User: I have two sequences to discuss. The target is a phage protein, possibly one domain of it: MKQKVHSVSYLAKAEFEFKNGVYDLVAIPSGAEVVKVTLEVVGSPTTGTVSVGFKDEANKNYFLTLEDMNKDRNAMSAKDYTATSNKVVVAEVKNAHETDIKGVLRVLYFLPSVIEVEY
The binder is a 68-residue minibinder, and this is the starting parent sequence: GFEEEFEELVDEAVEVFDEADENDDYDIFAEFLNEKWEEFSKEYGYKFKSEKDFASKVLDRVMEKRNQ

Modelled complex:
Amino acid sequence: MKQKVHSVSYLAKAEFEFKNGVYDLVAIPSGAEVVKVTLEVVGSPTTGTVSVGFKDEANKNYFLTLEDMNKDRNAMSAKDYTATSNKVVVAEVKNAHETDIKGVLRVLYFLPSVIEVEY
Amino acid sequence: GFEEEFEELVDEAVEVFDEADENDDYDIFAEFLNEKWEEFSKEYGYKFKSEKDFASKVLDRVMEKRNQ
């Protein structure tokens, strides 16, 4: 006889070109609790802004925004999100004028654990 | 105490994160977080709102150290 109750975490990573556009990056399954989103812009850009949010929202900035590449190229969200439907996390890049710059998005989320009960 | 033990945990987490990132295999980082929560929470669980809070704070510190 045994009983297991687990909370299972996932860290999803997606890369995208730091060029103007909207990038569908990470799918979040229904029931997941997102606890942290991180964004890193790799290279030495001096232009561009990027925001991270949901595909189905007009303002794609729920989690974070990086507004000044001369100040910061990394951001981490403080907002949690519990998904009640499948969601797609996107990044939107604007006013990027440089080449060979890459964005890296990471999403840490938890799914409800599978309960294994033997009786 | 707590500060020293948590800092040691974070230092180890950075190493595991860098390995996961280099090999594109983040399952090892997720497993690390789960195992460390099971161990660390026995004495220090009250320092965190939940396992999720622990994981979030560890990742915050990992990213902070990587950005230094």
Where do they meet?

Expert: On the target's strands. The surface mixes greasy residues (Leu11, Val35, Leu108, Phe110) with basic ones (Lys13, Lys36, Arg106) and acidic ones (Glu33, Glu40). The binder covers it with three helices. Helix 1 brings Phe17 and Asp21, helix 2 brings Tyr26 and Phe29, and helix 3 lays down a long row from Glu51 to Asn67. Both the complexes and the binding outcomes here come from computer modelling, not from measurement.

User: Round one pairs Ala30 to Gly with Lys52 to Asp. Do these substitutions confer improved predicted recognition of the target?

Expert: Ala30, in helix 2, only grazes target Ser9. Lys52, in helix 3, lies on Glu33, Val35 and Phe110 and forms a salt bridge with Glu33. The prediction is no: recognition worsens greatly, and the parent sequence stays. The model finds no dependable placement, so new contacts can't be read. Asp probably suffers from putting a negative charge where Lys52 met the acidic Glu33.

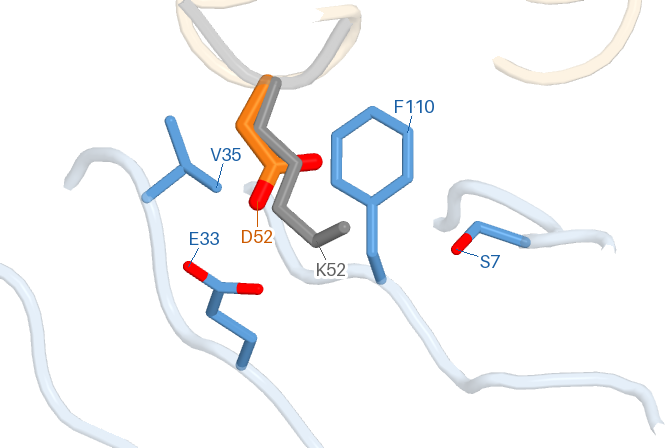
Lys52 to Asp, with the old side chain in gray, the new one in orange and target residues Ser7, Glu33, Val35 and Phe110 in blue. Only one of the repeated predictions is pictured each time, with dashes for its possible hydrogen bonds; the description keeps to bonds found in a majority of the models.

User: Round two: Lys42 to Glu and Glu51 to Arg. If I introduce both, does predicted binding go down?

Expert: Lys42, in helix 2, has no steady target contact, while Glu51, in helix 3, rests against Phe110. Yes, binding is predicted to drop, by a clear margin, so the parent is unchanged. Arg51 keeps Phe110 and adds hydrogen bonds to Ser7, including its backbone. Those extra contacts don't explain the loss, and the two substitutions aren't separated.

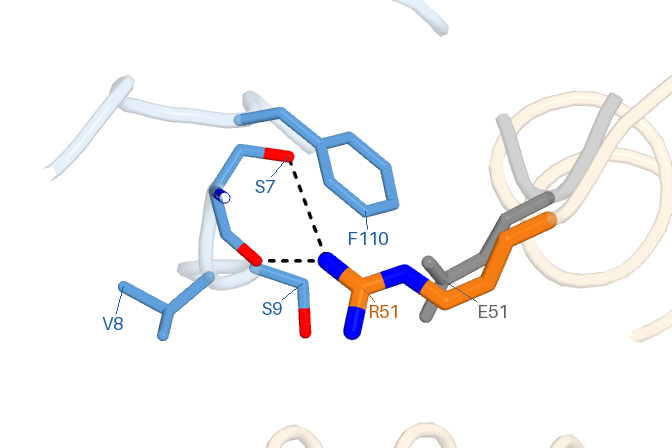
Glu51 to Arg beside target residues Ser7, Val8, Ser9 and Phe110.

User: Round three combines Lys52 to Met with Asn67 to Gly. Is that expected to be affinity-enhancing or affinity-reducing?

Expert: Lys52 has the Glu33 salt bridge and its packing partners; Asn67, further along helix 3, leans on target Asn74. The pair is expected to be strongly reducing, and the parent stays. Again no reliable pose emerges. Met is long enough to pack but has no charge for Glu33, and Gly has no side chain to offer Asn74; either could contribute.

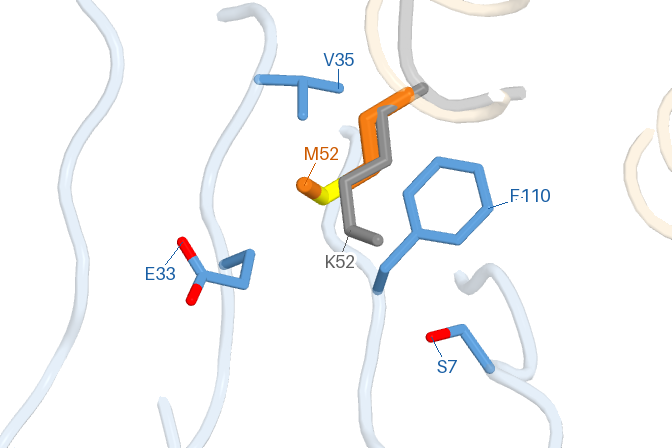
Lys52 to Met, near target residues Ser7, Glu33, Val35 and Phe110.

User: In round four, Asp21 and Leu59 both become Gln. Does this strengthen how the binder is predicted to hold onto the target?

Expert: Asp21, in helix 1, forms salt bridges with Lys13 and Arg106. Leu59, in helix 3, packs on Lys36, Thr38 and Leu108. No, predicted binding gets much weaker, and neither substitution is kept. The new contacts are uncertain, but the pair removes a negative charge facing two basic residues and makes a greasy position polar.

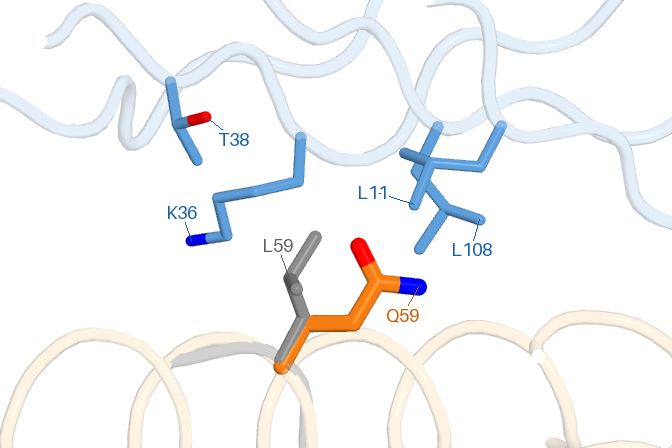
Leu59 to Gln, laid onto the earlier design's pose, with target residues Leu11, Lys36, Thr38 and Leu108.

User: Round five is Asp21 to Glu with Lys52 to Val. Does it render the binder less effective in the predictions?

Expert: These are the same two salt-bridging positions: Asp21 faces Lys13 and Arg106, and Lys52 faces Glu33. Yes, much less effective by prediction, so the parent remains. No trustworthy pose comes back. Glu preserves the charge at 21, whereas Val removes it at 52, which makes the lost Glu33 partner a plausible reason, though not an isolated one.

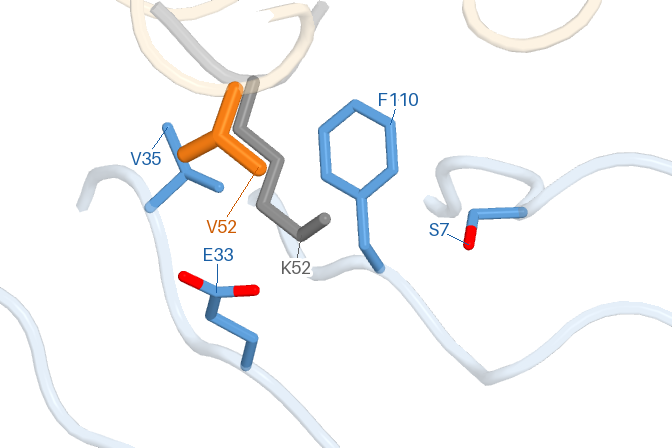
Lys52 to Val, with target residues Ser7, Glu33, Val35 and Phe110.

User: Round six: Tyr26 to Glu and Asn67 to His. Do they confer improved predicted recognition?

Expert: Tyr26, at helix 2, packs on Leu11 and Lys13 and hydrogen-bonds to Arg106. Asn67 packs on Asn74. Yes, recognition is predicted to improve greatly, and both substitutions carry forward into a new parent sequence. Glu26 keeps its packing and gains a salt bridge with Lys13, while His67 reaches both Glu40 and Asn74 through packing and hydrogen bonds. Opposite charges probably help at 26, but the credit can't be divided.

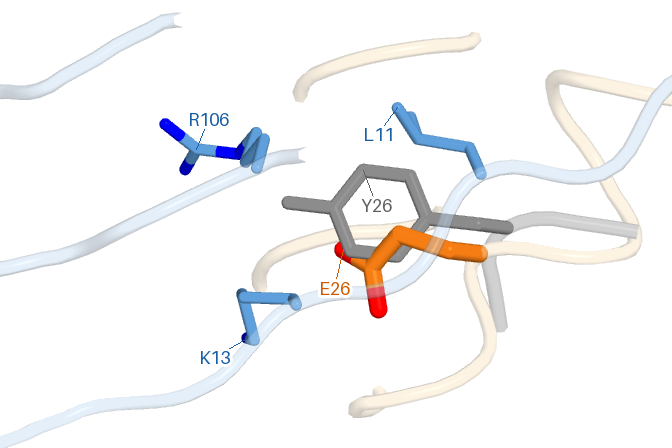
Tyr26 to Glu, with target residues Leu11, Lys13 and Arg106.

User: On that parent, round seven makes Glu51 to Pro and Leu59 to Asn. Does predicted binding go down?

Expert: Glu51 still rests on Phe110, and Leu59 on Lys36, Thr38 and Leu108. Yes, it is predicted to drop sharply, and the round-six parent stands. Pro51 has only slight contact with Ser7 and Phe110, and Asn59 keeps Leu108 alone. Pro tends to disrupt helices and Asn is polar, so both changes are suspect.

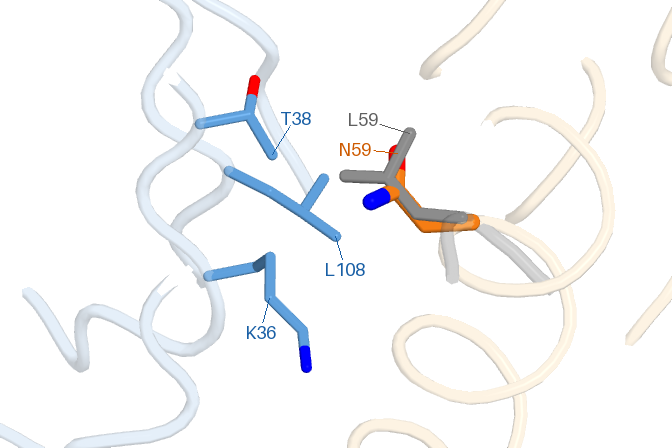
Leu59 to Asn, with target residues Lys36, Thr38 and Leu108.

User: Round eight: Lys52 to Gly and Ala55 to Trp. Expected to be enhancing or reducing?

Expert: Lys52 holds Glu33, and little Ala55, one turn along helix 3, sits on Phe110. Expected to be strongly reducing; the parent is retained. The pose is too uncertain to list contacts. Gly takes away the whole Lys side chain, and Trp may simply be too bulky for Ala's place.

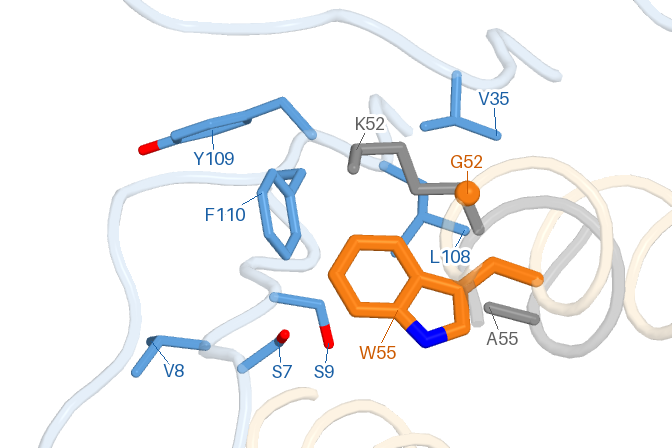
Ala55 to Trp and Lys52 to Gly, with target residues Ser7, Val8, Ser9, Val35, Leu108, Tyr109 and Phe110.

User: Round nine returns to two positions with Asp21 to Gln and Lys52 to Met. Does that strengthen the predicted hold?

Expert: Asp21 now adds a hydrogen bond from its backbone to Lys13, alongside its salt bridges to Lys13 and Arg106. Lys52 is as before. No, the hold is predicted to be far weaker, and the parent stays. This time the contacts are readable: Gln21 hydrogen-bonds to Lys13 and Arg106, and Met52 still packs on Glu33, Val35 and Phe110. What has gone is the charge pairing at both positions, the likeliest cause.

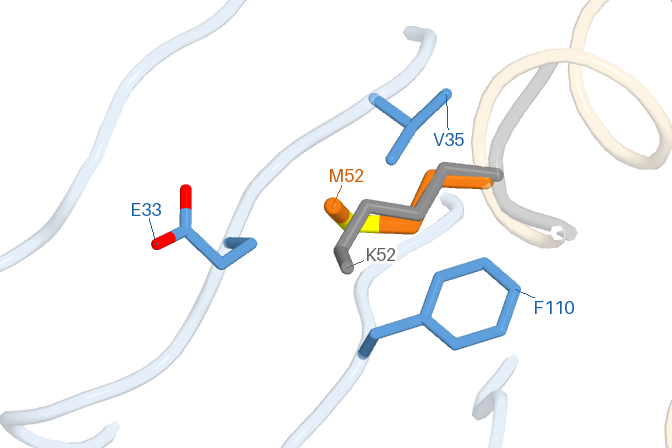
Lys52 to Met in the newer parent, with target residues Glu33, Val35 and Phe110.

User: Round ten: Asp24 to Glu and Phe29 to Glu. Is the binder less effective by prediction?

Expert: Asp24, in the loop between helices 1 and 2, has a salt bridge with Lys13 but lies near the like-charged Glu15. Phe29, in helix 2, packs on Leu11. Yes, far less effective by prediction; nothing is carried forward. Glu29 gains salt bridges with Lys13 and Arg106, yet Glu24 loses its own with Lys13. Trading an aromatic ring for a charge beside Leu11 may cost more than the new pairings return.

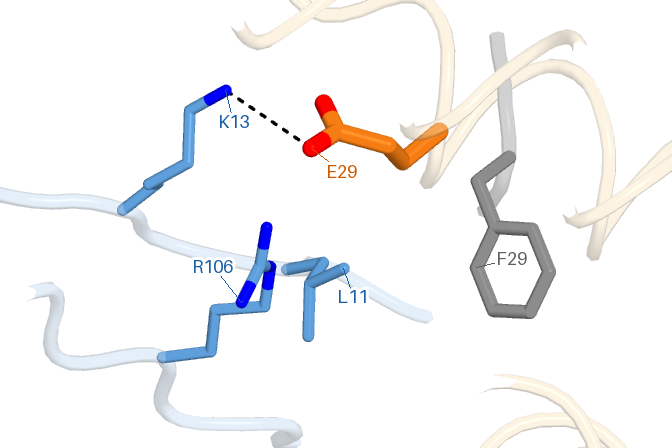
Phe29 to Glu, with target residues Leu11, Lys13 and Arg106.

User: Round eleven: Phe17 to Trp and Arg66 to Met. Improved predicted recognition?

Expert: Phe17, in helix 1, packs on Leu11 and Arg106. Arg66, late in helix 3, forms a salt bridge with Glu40 but sits close to the like-charged Arg106. No, recognition is predicted to worsen greatly, and the parent holds. Trp17 touches the same two residues, so its contacts explain little. Met66 has no steady contact, and the missing charge opposite Glu40 is a reasonable suspect.

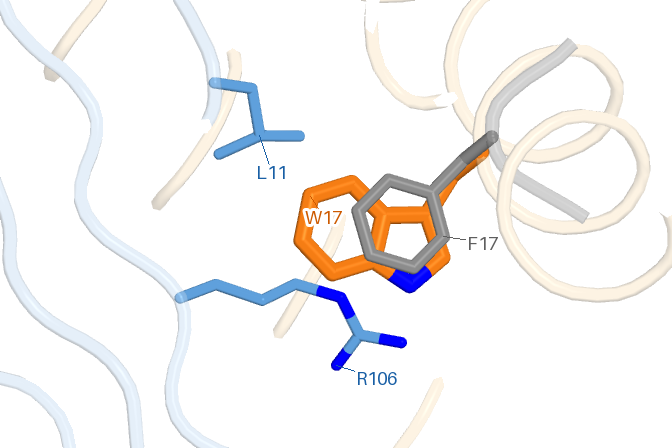
Phe17 to Trp, with target residues Leu11 and Arg106.

User: If round twelve introduces Asp24 to Glu with Glu26 to Met, does predicted binding go down?

Expert: Both acids form salt bridges with Lys13, and Glu26 also packs on Leu11. Yes, a steep drop is predicted, leaving the parent as it was. Met26 keeps the packing without the charge, and Glu24 has no steady contact. Lys13 therefore loses both acidic partners, which probably matters.

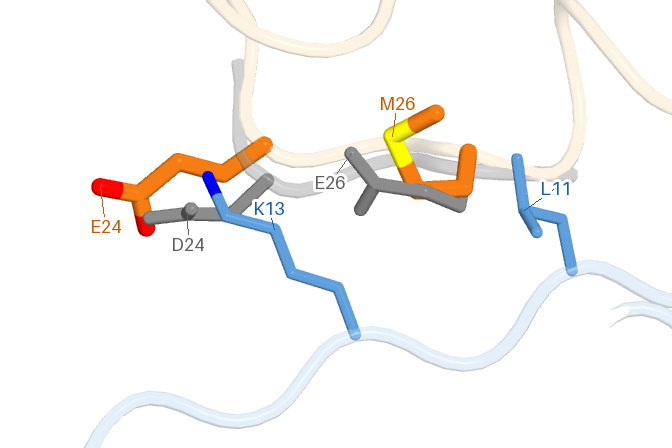
Glu26 to Met and Asp24 to Glu, with target residues Leu11 and Lys13.

User: Round thirteen: Glu26 to Arg and Ala55 to Tyr. Enhancing or reducing?

Expert: Glu26 pairs with Lys13; Ala55 sits on Phe110. Expected to be strongly reducing, so the parent persists. No firm pose is available. Arg would set like charge against Lys13, and Tyr is much larger than Ala; the round can't say which hurts more.

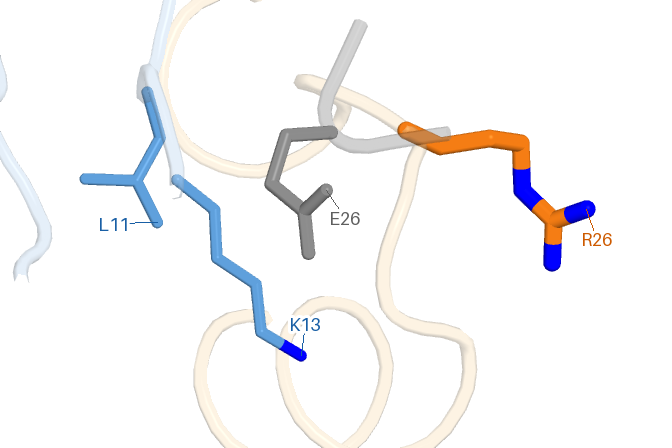
Glu26 to Arg, with target residues Leu11 and Lys13.

User: Round fourteen keeps Ala55 to Tyr but pairs it with Glu51 to Leu. Is the predicted hold stronger?

Expert: Both old residues pack on Phe110. No, it is predicted to be much weaker, and the parent is untouched. Leu51 still meets Phe110, and Tyr55 even gains Ser9 and Leu108. More contact does not mean better predicted binding here; Tyr's bulk may be a poor fit, but the contacts don't settle it.

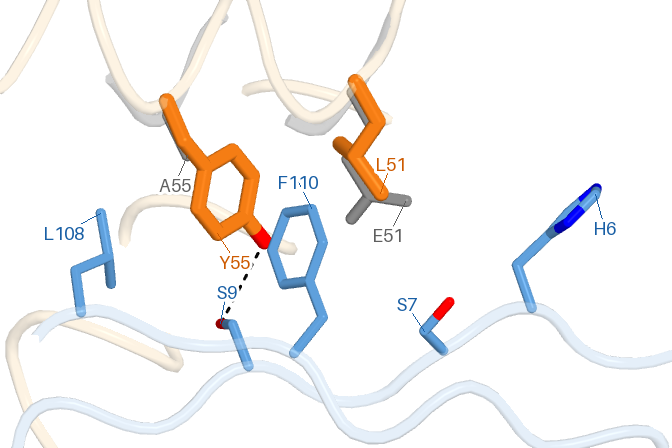
Ala55 to Tyr and Glu51 to Leu, with target residues His6, Ser7, Ser9, Leu108 and Phe110.

User: Round fifteen turns Glu51 and His67 both into Tyr. Less effective by prediction?

Expert: Glu51 packs on Phe110, while His67 packs on and hydrogen-bonds to Glu40 and Asn74. Yes, far less effective by prediction, and the parent remains. Tyr51 adds contacts with Ser7 and Ser9; Tyr67 keeps most of His67's but drops the hydrogen bond to Asn74. That is a small change for so large a loss, so the cause stays open.

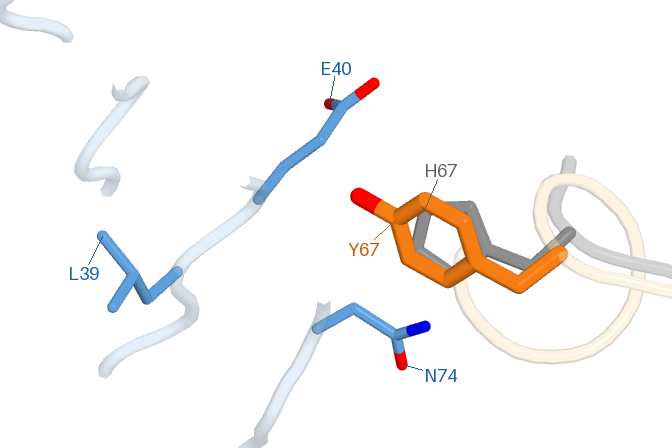
His67 to Tyr, with target residues Leu39, Glu40 and Asn74.

User: Round sixteen: Asn34 to Gln and Leu59 to Met. Do they confer improved predicted recognition?

Expert: Asn34, in helix 2, just brushes Ser7. Leu59 packs on Lys36, Thr38 and Leu108. Yes, recognition is predicted to improve clearly, and both join the parent sequence. Gln34 makes only a light touch on Val8. Met59 keeps Lys36 and Leu108 but not Thr38. Met preserves the greasy character of 59, though the contacts don't show where the gain comes from.

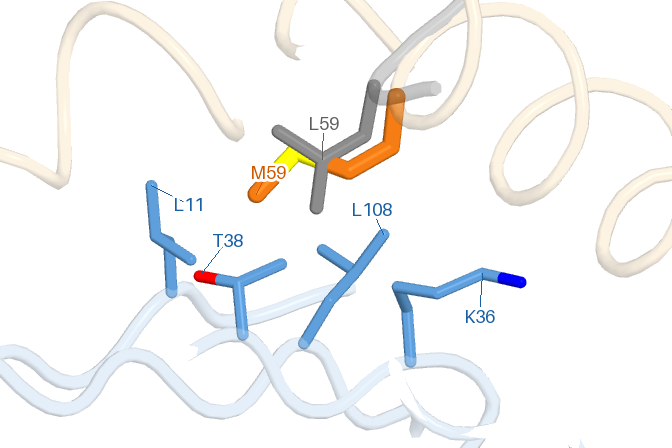
Leu59 to Met, with target residues Leu11, Lys36, Thr38 and Leu108.

User: Round seventeen adds Asp25 to Glu and Glu64 to Ile. Does predicted binding go down?

Expert: Neither Asp25, in the loop, nor Glu64, in helix 3, has a steady target contact. No, it is predicted to go up by a clear margin, and both substitutions are carried forward. Glu25 still touches nothing steadily, whereas Ile64 packs on Met76. A greasy side chain meeting another is the likely benefit, though the two weren't tested apart.

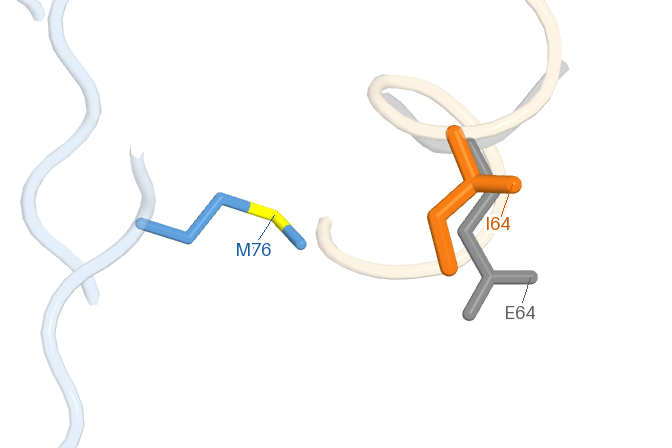
Glu64 to Ile, with target residue Met76.

User: Which sequence is best overall, then?

Expert: The one leaving round seventeen, predicted to be far better than the start. It carries Glu25, Glu26, Gln34, Met59, Ile64 and His67: GFEEEFEELVDEAVEVFDEADENDEEDIFAEFLQEKWEEFSKEYGYKFKSEKDFASKVMDRVMIKRHQ

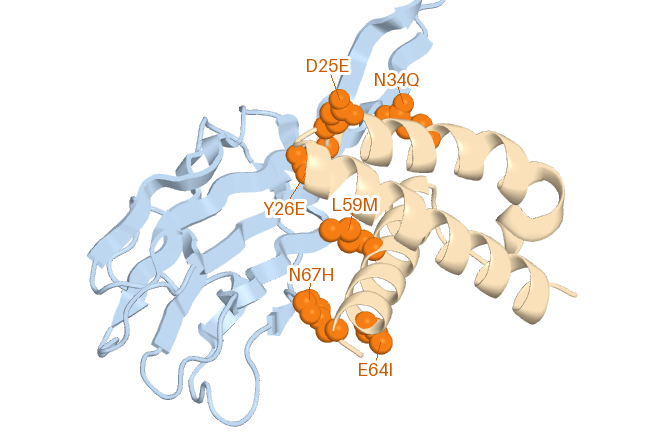
The whole final complex, with the target in pale blue, the binder in pale orange and the side chains that differ from the start as orange spheres.

User: What does this target want from a binder?

Expert: The predictions favor matching each patch in kind. Near Lys13 and Arg106, they favor acids: Asp at 21 and 24, Glu at 26. Opposite Glu33, they favor Lys at 52; Asp, Met, Val and Gly all accompany large predicted losses, even when Met keeps the packing. Arg66 suits Glu40 in the same way.

Greasy contacts matter too. Phe17 and Phe29 serve the Leu11 and Arg106 area, Met59 suits Leu108 better than polar Gln or Asn, and Ile64 offers Met76 a partner. Ala55 is best left small against Phe110, and Glu51 is best left alone, though the contacts don't say why. At 67, His is favored over the Asn, Gly and Tyr versions tried.

So avoid stripping or reversing the charges that pair with the target, putting polar residues at 59, or crowding 55. Because every round changes two residues, these remain well-supported suspicions about single positions, not proofs. And an added contact is no guarantee of a better prediction.